Side-chain swaps in a nanobody against a Fluviispira N-acetyltransferase

A protein surface that mixes charged and nonpolar groups poses a double problem: a binder must cover the greasy parts while compensating the polar ones for the water it displaces. Here the surface belongs to an N-acetyltransferase from Fluviispira, possibly one domain of a larger protein, and the binder is a 120-residue nanobody. No binding has been measured, and all structures and effects described here are computed predictions.

Target sequence: MFEQFENCILNGHLVTLRPLVLKDEEALIGCFSIDYFKYFPIHYVSSKEVVSNAIERKLKNISMPFLIIENKSSKAIGMTSFANVRLHDKSLEIGSTFIENHYQKLGYNVECKLLLLQYLFENLSMNRIEFKADKLNTKSNLAMEKLGFVKEGVFRNHMIMPDGRLRDSVYYSVIKEEWPQTKRIIIDRFNKKLSQYHN

Starting nanobody sequence: EVQLVESGGGLVQAGGSLRLSCAASGFSLSSRNAYWYRQAPGKEREWVAAIHKLGDTAYADSVKGRFTISRDNSKNTVYLQMNSLKPEDTAVYYCNVLDETDSGYYYYYWGQGTQVTVSS

Structure prediction before any mutation:
Amino acid sequence: MFEQFENCILNGHLVTLRPLVLKDEEALIGCFSIDYFKYFPIHYVSSKEVVSNAIERKLKNISMPFLIIENKSSKAIGMTSFANVRLHDKSLEIGSTFIENHYQKLGYNVECKLLLLQYLFENLSMNRIEFKADKLNTKSNLAMEKLGFVKEGVFRNHMIMPDGRLRDSVYYSVIKEEWPQTKRIIIDRFNKKLSQYHN
Amino acid sequence: EVQLVESGGGLVQAGGSLRLSCAASGFSLSSRNAYWYRQAPGKEREWVAAIHKLGDTAYADSVKGRFTISRDNSKNTVYLQMNSLKPEDTAVYYCNVLDETDSGYYYYYWGQGTQVTVSS
Repeated sequence: MFEQFENCILNGHLVTLRPLVLKDEEALIGCFSIDYFKYFPIHYVSSKEVVSNAIERKLKNISMPFLIIENKSSKAIGMTSFANVRLHDKSLEIGSTFIENHYQKLGYNVECKLLLLQYLFENLSMNRIEFKADKLNTKSNLAMEKLGFVKEGVFRNHMIMPDGRLRDSVYYSVIKEEWPQTKRIIIDRFNKKLSQYHN
Repeated sequence: EVQLVESGGGLVQAGGSLRLSCAASGFSLSSRNAYWYRQAPGKEREWVAAIHKLGDTAYADSVKGRFTISRDNSKNTVYLQMNSLKPEDTAVYYCNVLDETDSGYYYYYWGQGTQVTVSS
């Protein structure tokens, strides 16, 4: 599965996604903030740490990282990943996503999800794509719900966070039978963002 | 068995200095990120400083310029040099080390903490 992703370049209207490489640590310096990782299970303190860890996890077949590039400026604006890849079951998780503050709420994340889900369901014929968020991450939970993802439950005391807090995780999914309807919801939300912020 | 033991805490007057140590046993610090956290009475535990396995350091705004994190891999020890101490630095200081399993789970090891008290 990961070898298949090495040439995965997803070109959208606002963003392009491509595989992350080690040299991208320099491109991400300008968009890094410790605050983006408040709800991550690791407390990243530099863009070098973010990228080096993502590359190490890729080499271990744990997750596949992608760089998010803004098309207008050609600047790196964030990162996202495939995790929990189950090739036999045609299932994976999209996670470890951050986008620089200046690009939040303007449709960039909506298009990232559209590009990834379209690729996974339509090109790779996946059965299930899942997402999780810290229950306390209100922004992320609301974003999942607005995109029409189905809430499946809350895993209580799911993880020990870097500061020792016991995290509850909210799980969401999209399945292949739902994708045509979910795709319409995502496209409608993206078009609304385009008309509001990108004319 | 993995253990982290903090030492070097104590009572010091404002403007003074302390050097905290965190000695690790049961694993090597040279391949791992290390952190200092602190917890003042009645407050949540907060991050203070970090040293990445590749040597990069970072600091919370409240301590930047006054505290320095370092490590000595030959002694398997992480240090926190605390200068220009203020009464608001009074807290229990915890050493914390990140490990990652081959299956991709992050696992933090914590020490038991060392008390730092800064009198005015």

Residues are numbered sequentially along each chain, not by an antibody scheme. Each round makes a swap in the best design so far and is judged against it.

Round 1 makes A58P in CDR2, and the binder is predicted to hold the target more tightly. The starting design has no reliable placement, whereas P58 rests against the target's loop residue S46. Proline restricts the backbone and may steady this part of the binder. A58P is carried forward.

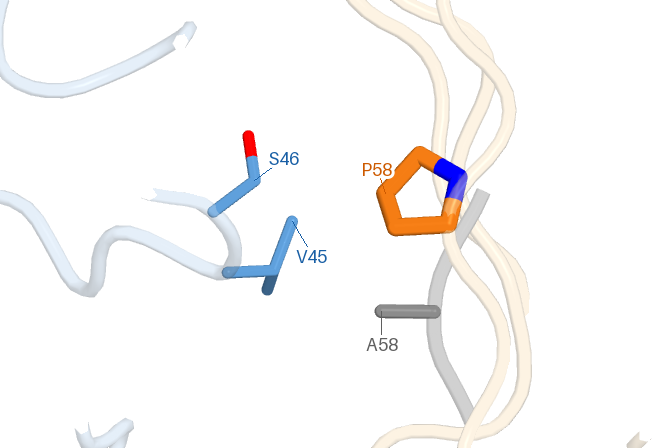
A58P near target V45 and S46, with the old side chain gray, the new one orange and target residues blue. Each close-up shows one of several predicted models, with close polar atoms joined by dashes; the description keeps to bonds found in a majority of the models.

In round 2, the CDR3 variant D102V is indistinguishable in predicted binding from the best design so far. D102 only grazes target I62, and valine finds no lasting partner. Binder E100 gains a salt bridge to target K60, without evident benefit. D102 stays.

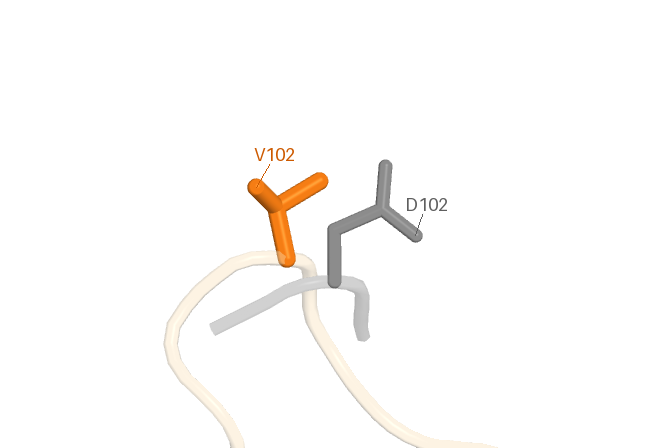
D102V, with no target residue close enough to be drawn.

The predicted effect of D56S in CDR2, in round 3, is strongly detrimental. D56 lies against K48 on a target helix, and with serine the complex is no longer placed reliably. A negative charge beside this lysine probably matters, so D56 is retained.

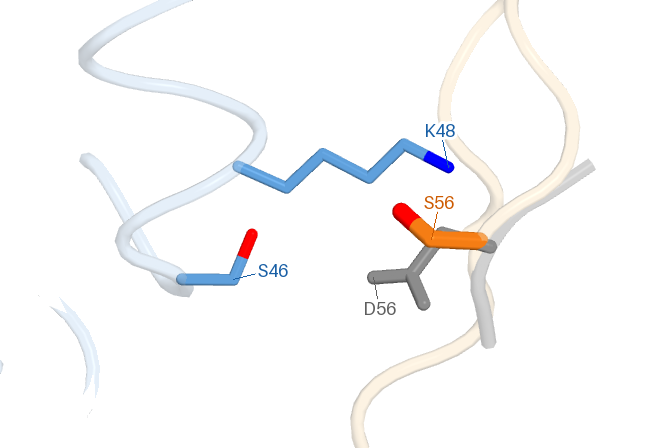
D56S with target S46 and K48.

Carrying Y35S in CDR1, the round 4 binder is expected to bind far worse. Y35 leans on target V45 and E49 and hydrogen-bonds to the latter. Serine, presumably too short to reach them, leaves the docking uncertain and is rejected.

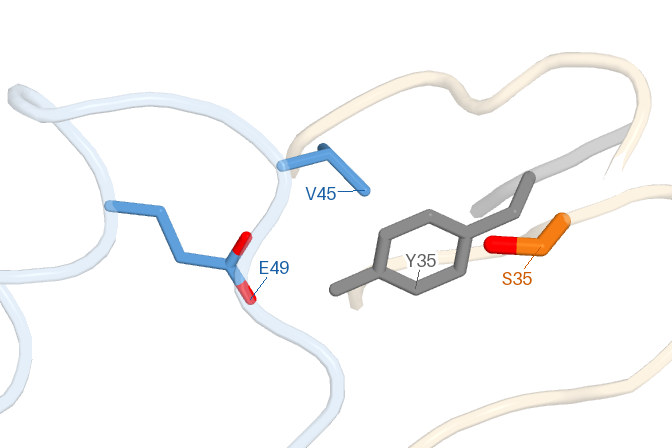
Y35S with target V45 and E49.

Round 5 tries N33Y, also in CDR1, and the modelled binding is much looser. N33 donates a hydrogen bond to target E49, while the tyrosine variant has no dependable binding mode. The ring may not fit where the small amide sits, and N33 stays.

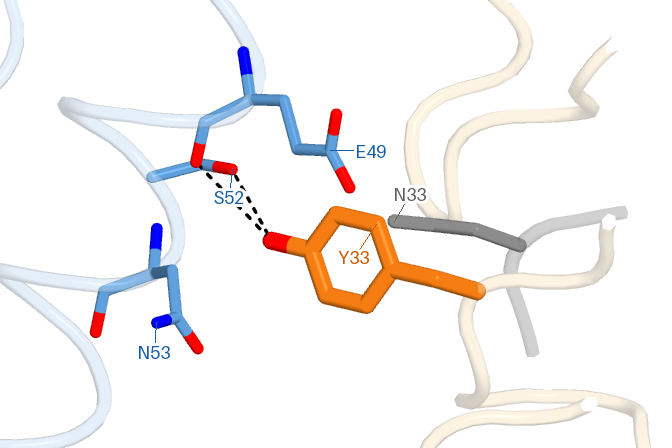
N33Y with target E49, S52 and N53.

Set against the best design so far, round 6's CDR3 variant G104H is far inferior in predicted binding. The backbone of G104 hydrogen-bonds to target R57, but with histidine no convincing complex emerges. The loop may need glycine's flexibility or small size, and the swap is dropped.

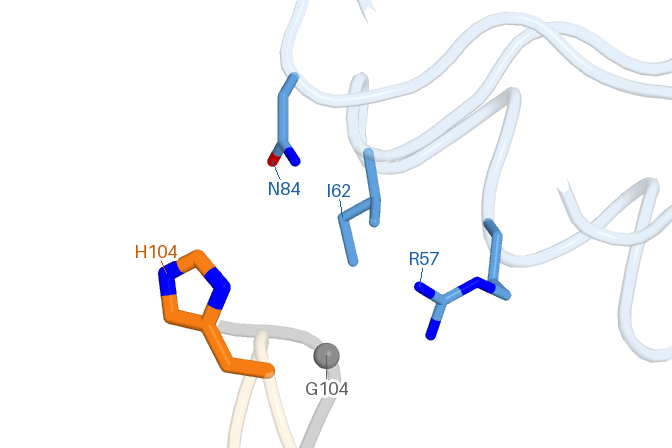
G104H laid onto the earlier design's pose, with target R57, I62 and N84.

In round 7, the computed effect of N33Q is unfavorable. Glutamine keeps the amide with which N33 bonds to target E49, yet the binder's placement becomes uncertain. One extra methylene may put that group out of position, so asparagine remains.

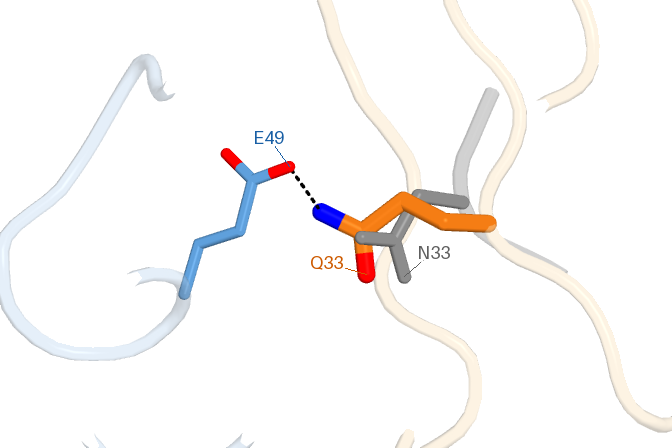
N33Q with target E49.

With Y35K, the round 8 binder is predicted to bind better. Lysine keeps tyrosine's contact with target V45, replaces the hydrogen bond to E49 with a salt bridge, and bonds to the backbone of H43. Unlike serine, both tyrosine and lysine offer reach and a donor, and lysine adds a complementary charge.

The surroundings shift as well. Binder Y37 bonds to target H43, Y108 bonds to the P41 backbone, D102 pairs with K60, and E100 no longer sits close to the like-charged E56. Binder N33 and G104 lose their hydrogen bonds to E49 and R57. Y35K is carried forward.

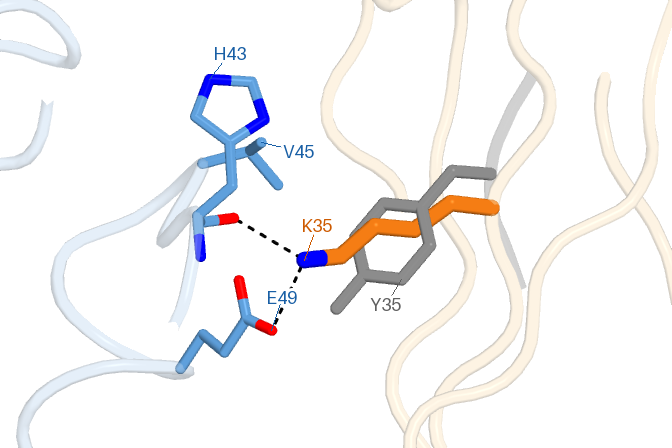
Y35K with target H43, V45 and E49.

Round 9 introduces S103P in CDR3, and predicted binding loosens. Proline presses on target I62, which serine only brushes. However, binder E100 and D102 lose their salt bridges to R57 and K60, and E100 approaches the target's acidic E56. A stiffer loop may misplace these charges, and S103 is kept.

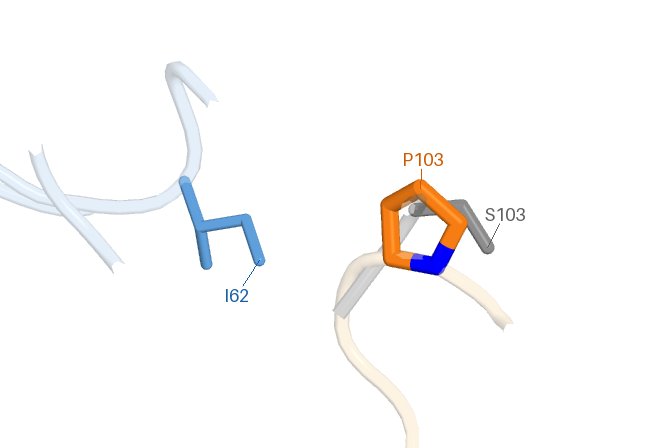
S103P with target I62.

The N33D variant of round 10 is inferior in modelled binding to the best design so far. N33 now makes only glancing contact with target E49, but aspartate puts a negative charge beside that glutamate. Repulsion is the likely cost, and the swap is discarded.

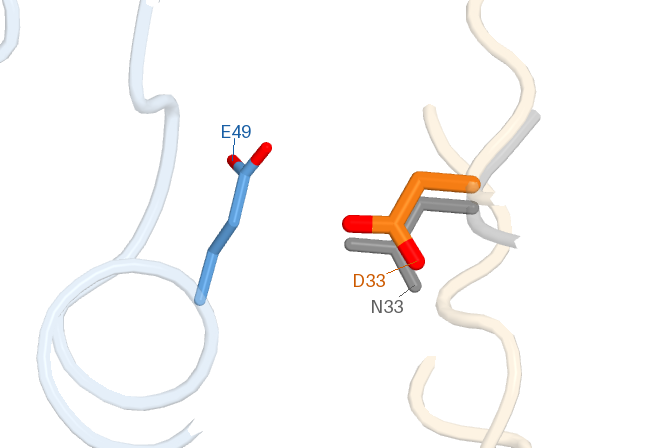
N33D with target E49.

The predicted effect of N33L, in round 11, is severely detrimental. Although N33 scarcely meets target E49, leucine leaves the binder without a credible placement. The contacts alone do not explain so large a loss, but all the swaps here suggest a need for a small, neutral, polar residue. N33 stays.

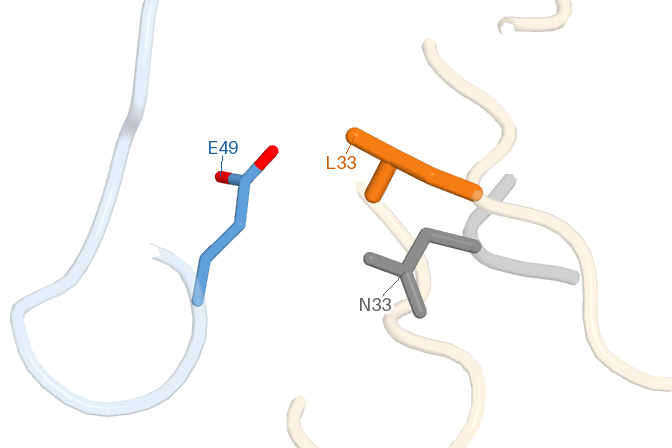
N33L with target E49.

Carrying Y106W in CDR3, the round 12 binder is expected to bind like the best design so far. Both rings lie on target P41 and I42, although tryptophan lacks tyrosine's hydrogen bond to R57. Aromatic packing may be the main job here. Y106 is retained.

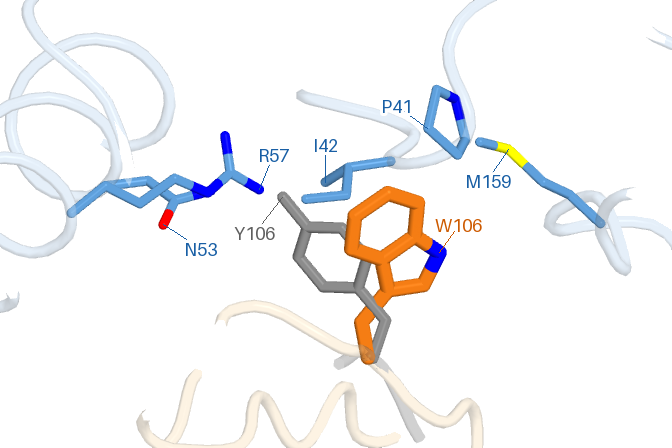
Y106W with target P41, I42, N53, R57 and M159.

Round 13 makes P58D, and the binder is predicted to hold the target more loosely. Aspartate trades proline's packing on target S46 for a hydrogen bond to it. Since proline also outperforms alanine, its ring or rigidity seems worth more than this polar contact, and P58 stays.

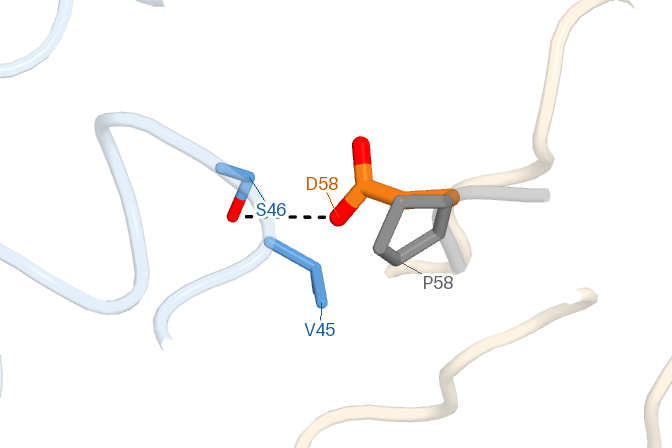
P58D with target V45 and S46.

In round 14, the CDR2 variant H52L proves superior in computed binding. Histidine contacts target E49, whereas leucine spans both K48 and E49, and binder N33 regains its hydrogen bond to E49. Leucine probably suits the hydrocarbon stems of these charged residues. H52L is carried forward.

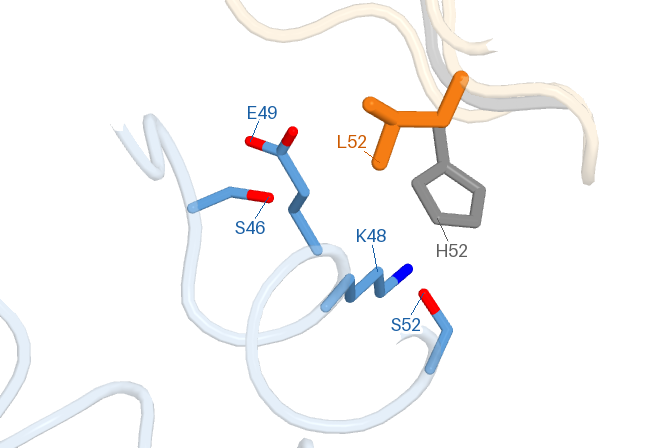
H52L with target S46, K48, E49 and S52.

The modelled effect of L98Y in CDR3, in round 15, is favorable. Tyrosine preserves leucine's contact with target I42 and adds a hydrogen bond to E49, apparently serving a nonpolar and a charged neighbor at once. Binder Y108 also settles on I42, while D102 loses its salt bridge to K60. L98Y is carried forward.

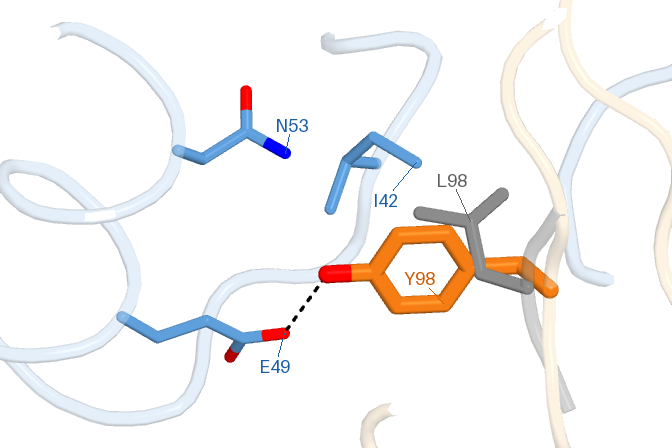
L98Y with target I42, E49 and N53.

With L29V in CDR1, the round 16 binder is predicted to bind about as well as the best design so far. Neither side chain stays in contact with the target, which probably explains the indifference. L29 remains.

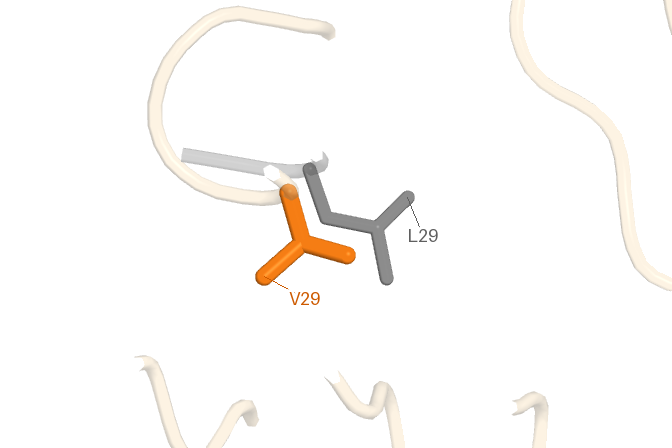
L29V, with no target residue close enough to be drawn.

Round 17 tries L54G in CDR2, and predicted binding is essentially unchanged. Leucine only skims target S52 and glycine makes no persistent contact, so little appears to be lost. L54 is kept.

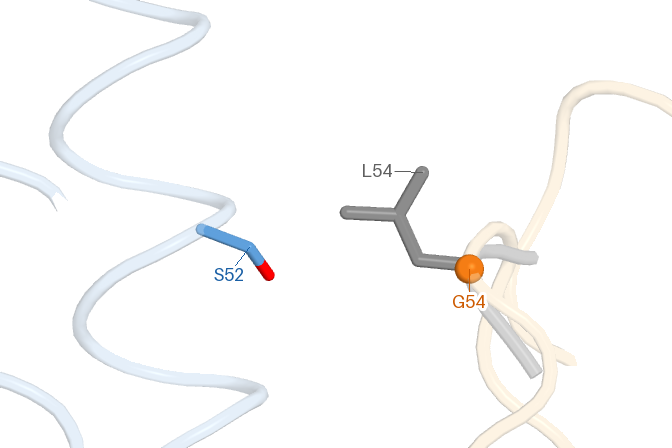
L54G with target S52.

The best design overall is Y35K + H52L + A58P + L98Y. It has a confidently modelled interface and is predicted to bind far better than the start.

Final nanobody sequence: EVQLVESGGGLVQAGGSLRLSCAASGFSLSSRNAKWYRQAPGKEREWVAAILKLGDTPYADSVKGRFTISRDNSKNTVYLQMNSLKPEDTAVYYCNVYDETDSGYYYYYWGQGTQVTVSS

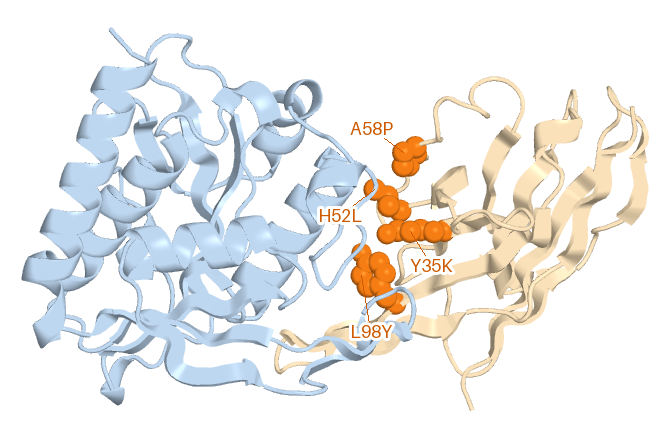
The final complex, with the target pale blue, the binder pale orange and side chains that differ from the start as orange spheres.

For this target, the predictions favor surrounding its E49 with complementary groups: a long cation at binder position 35, a tyrosine at 98, a small neutral amide at 33, and a leucine at 52 that also covers target K48. Proline is preferred at binder position 58, against target S46. Around these, binder D56, E100 and K53 form salt bridges with target K48, R57 and E56, respectively, though of these only D56 was varied.

The target's loops are met by aromatic residues. Binder Y98, Y106 and Y108 cover I42, with Y108 extending to M161 and P162, and tryptophan serves equally at 106. In the framework, whose role is untested by swaps, Y37 engages target H43, W47 lies on I34 and V45, and W110 bonds to the P162 backbone.

The predictions disfavor acidic, longer or nonpolar replacements at binder position 33, serine at 35 or 56, aspartate at 58, proline at 103 and histidine at 104. The swaps tried at 29, 54 and 102, which have little direct contact with the target, make no clear difference.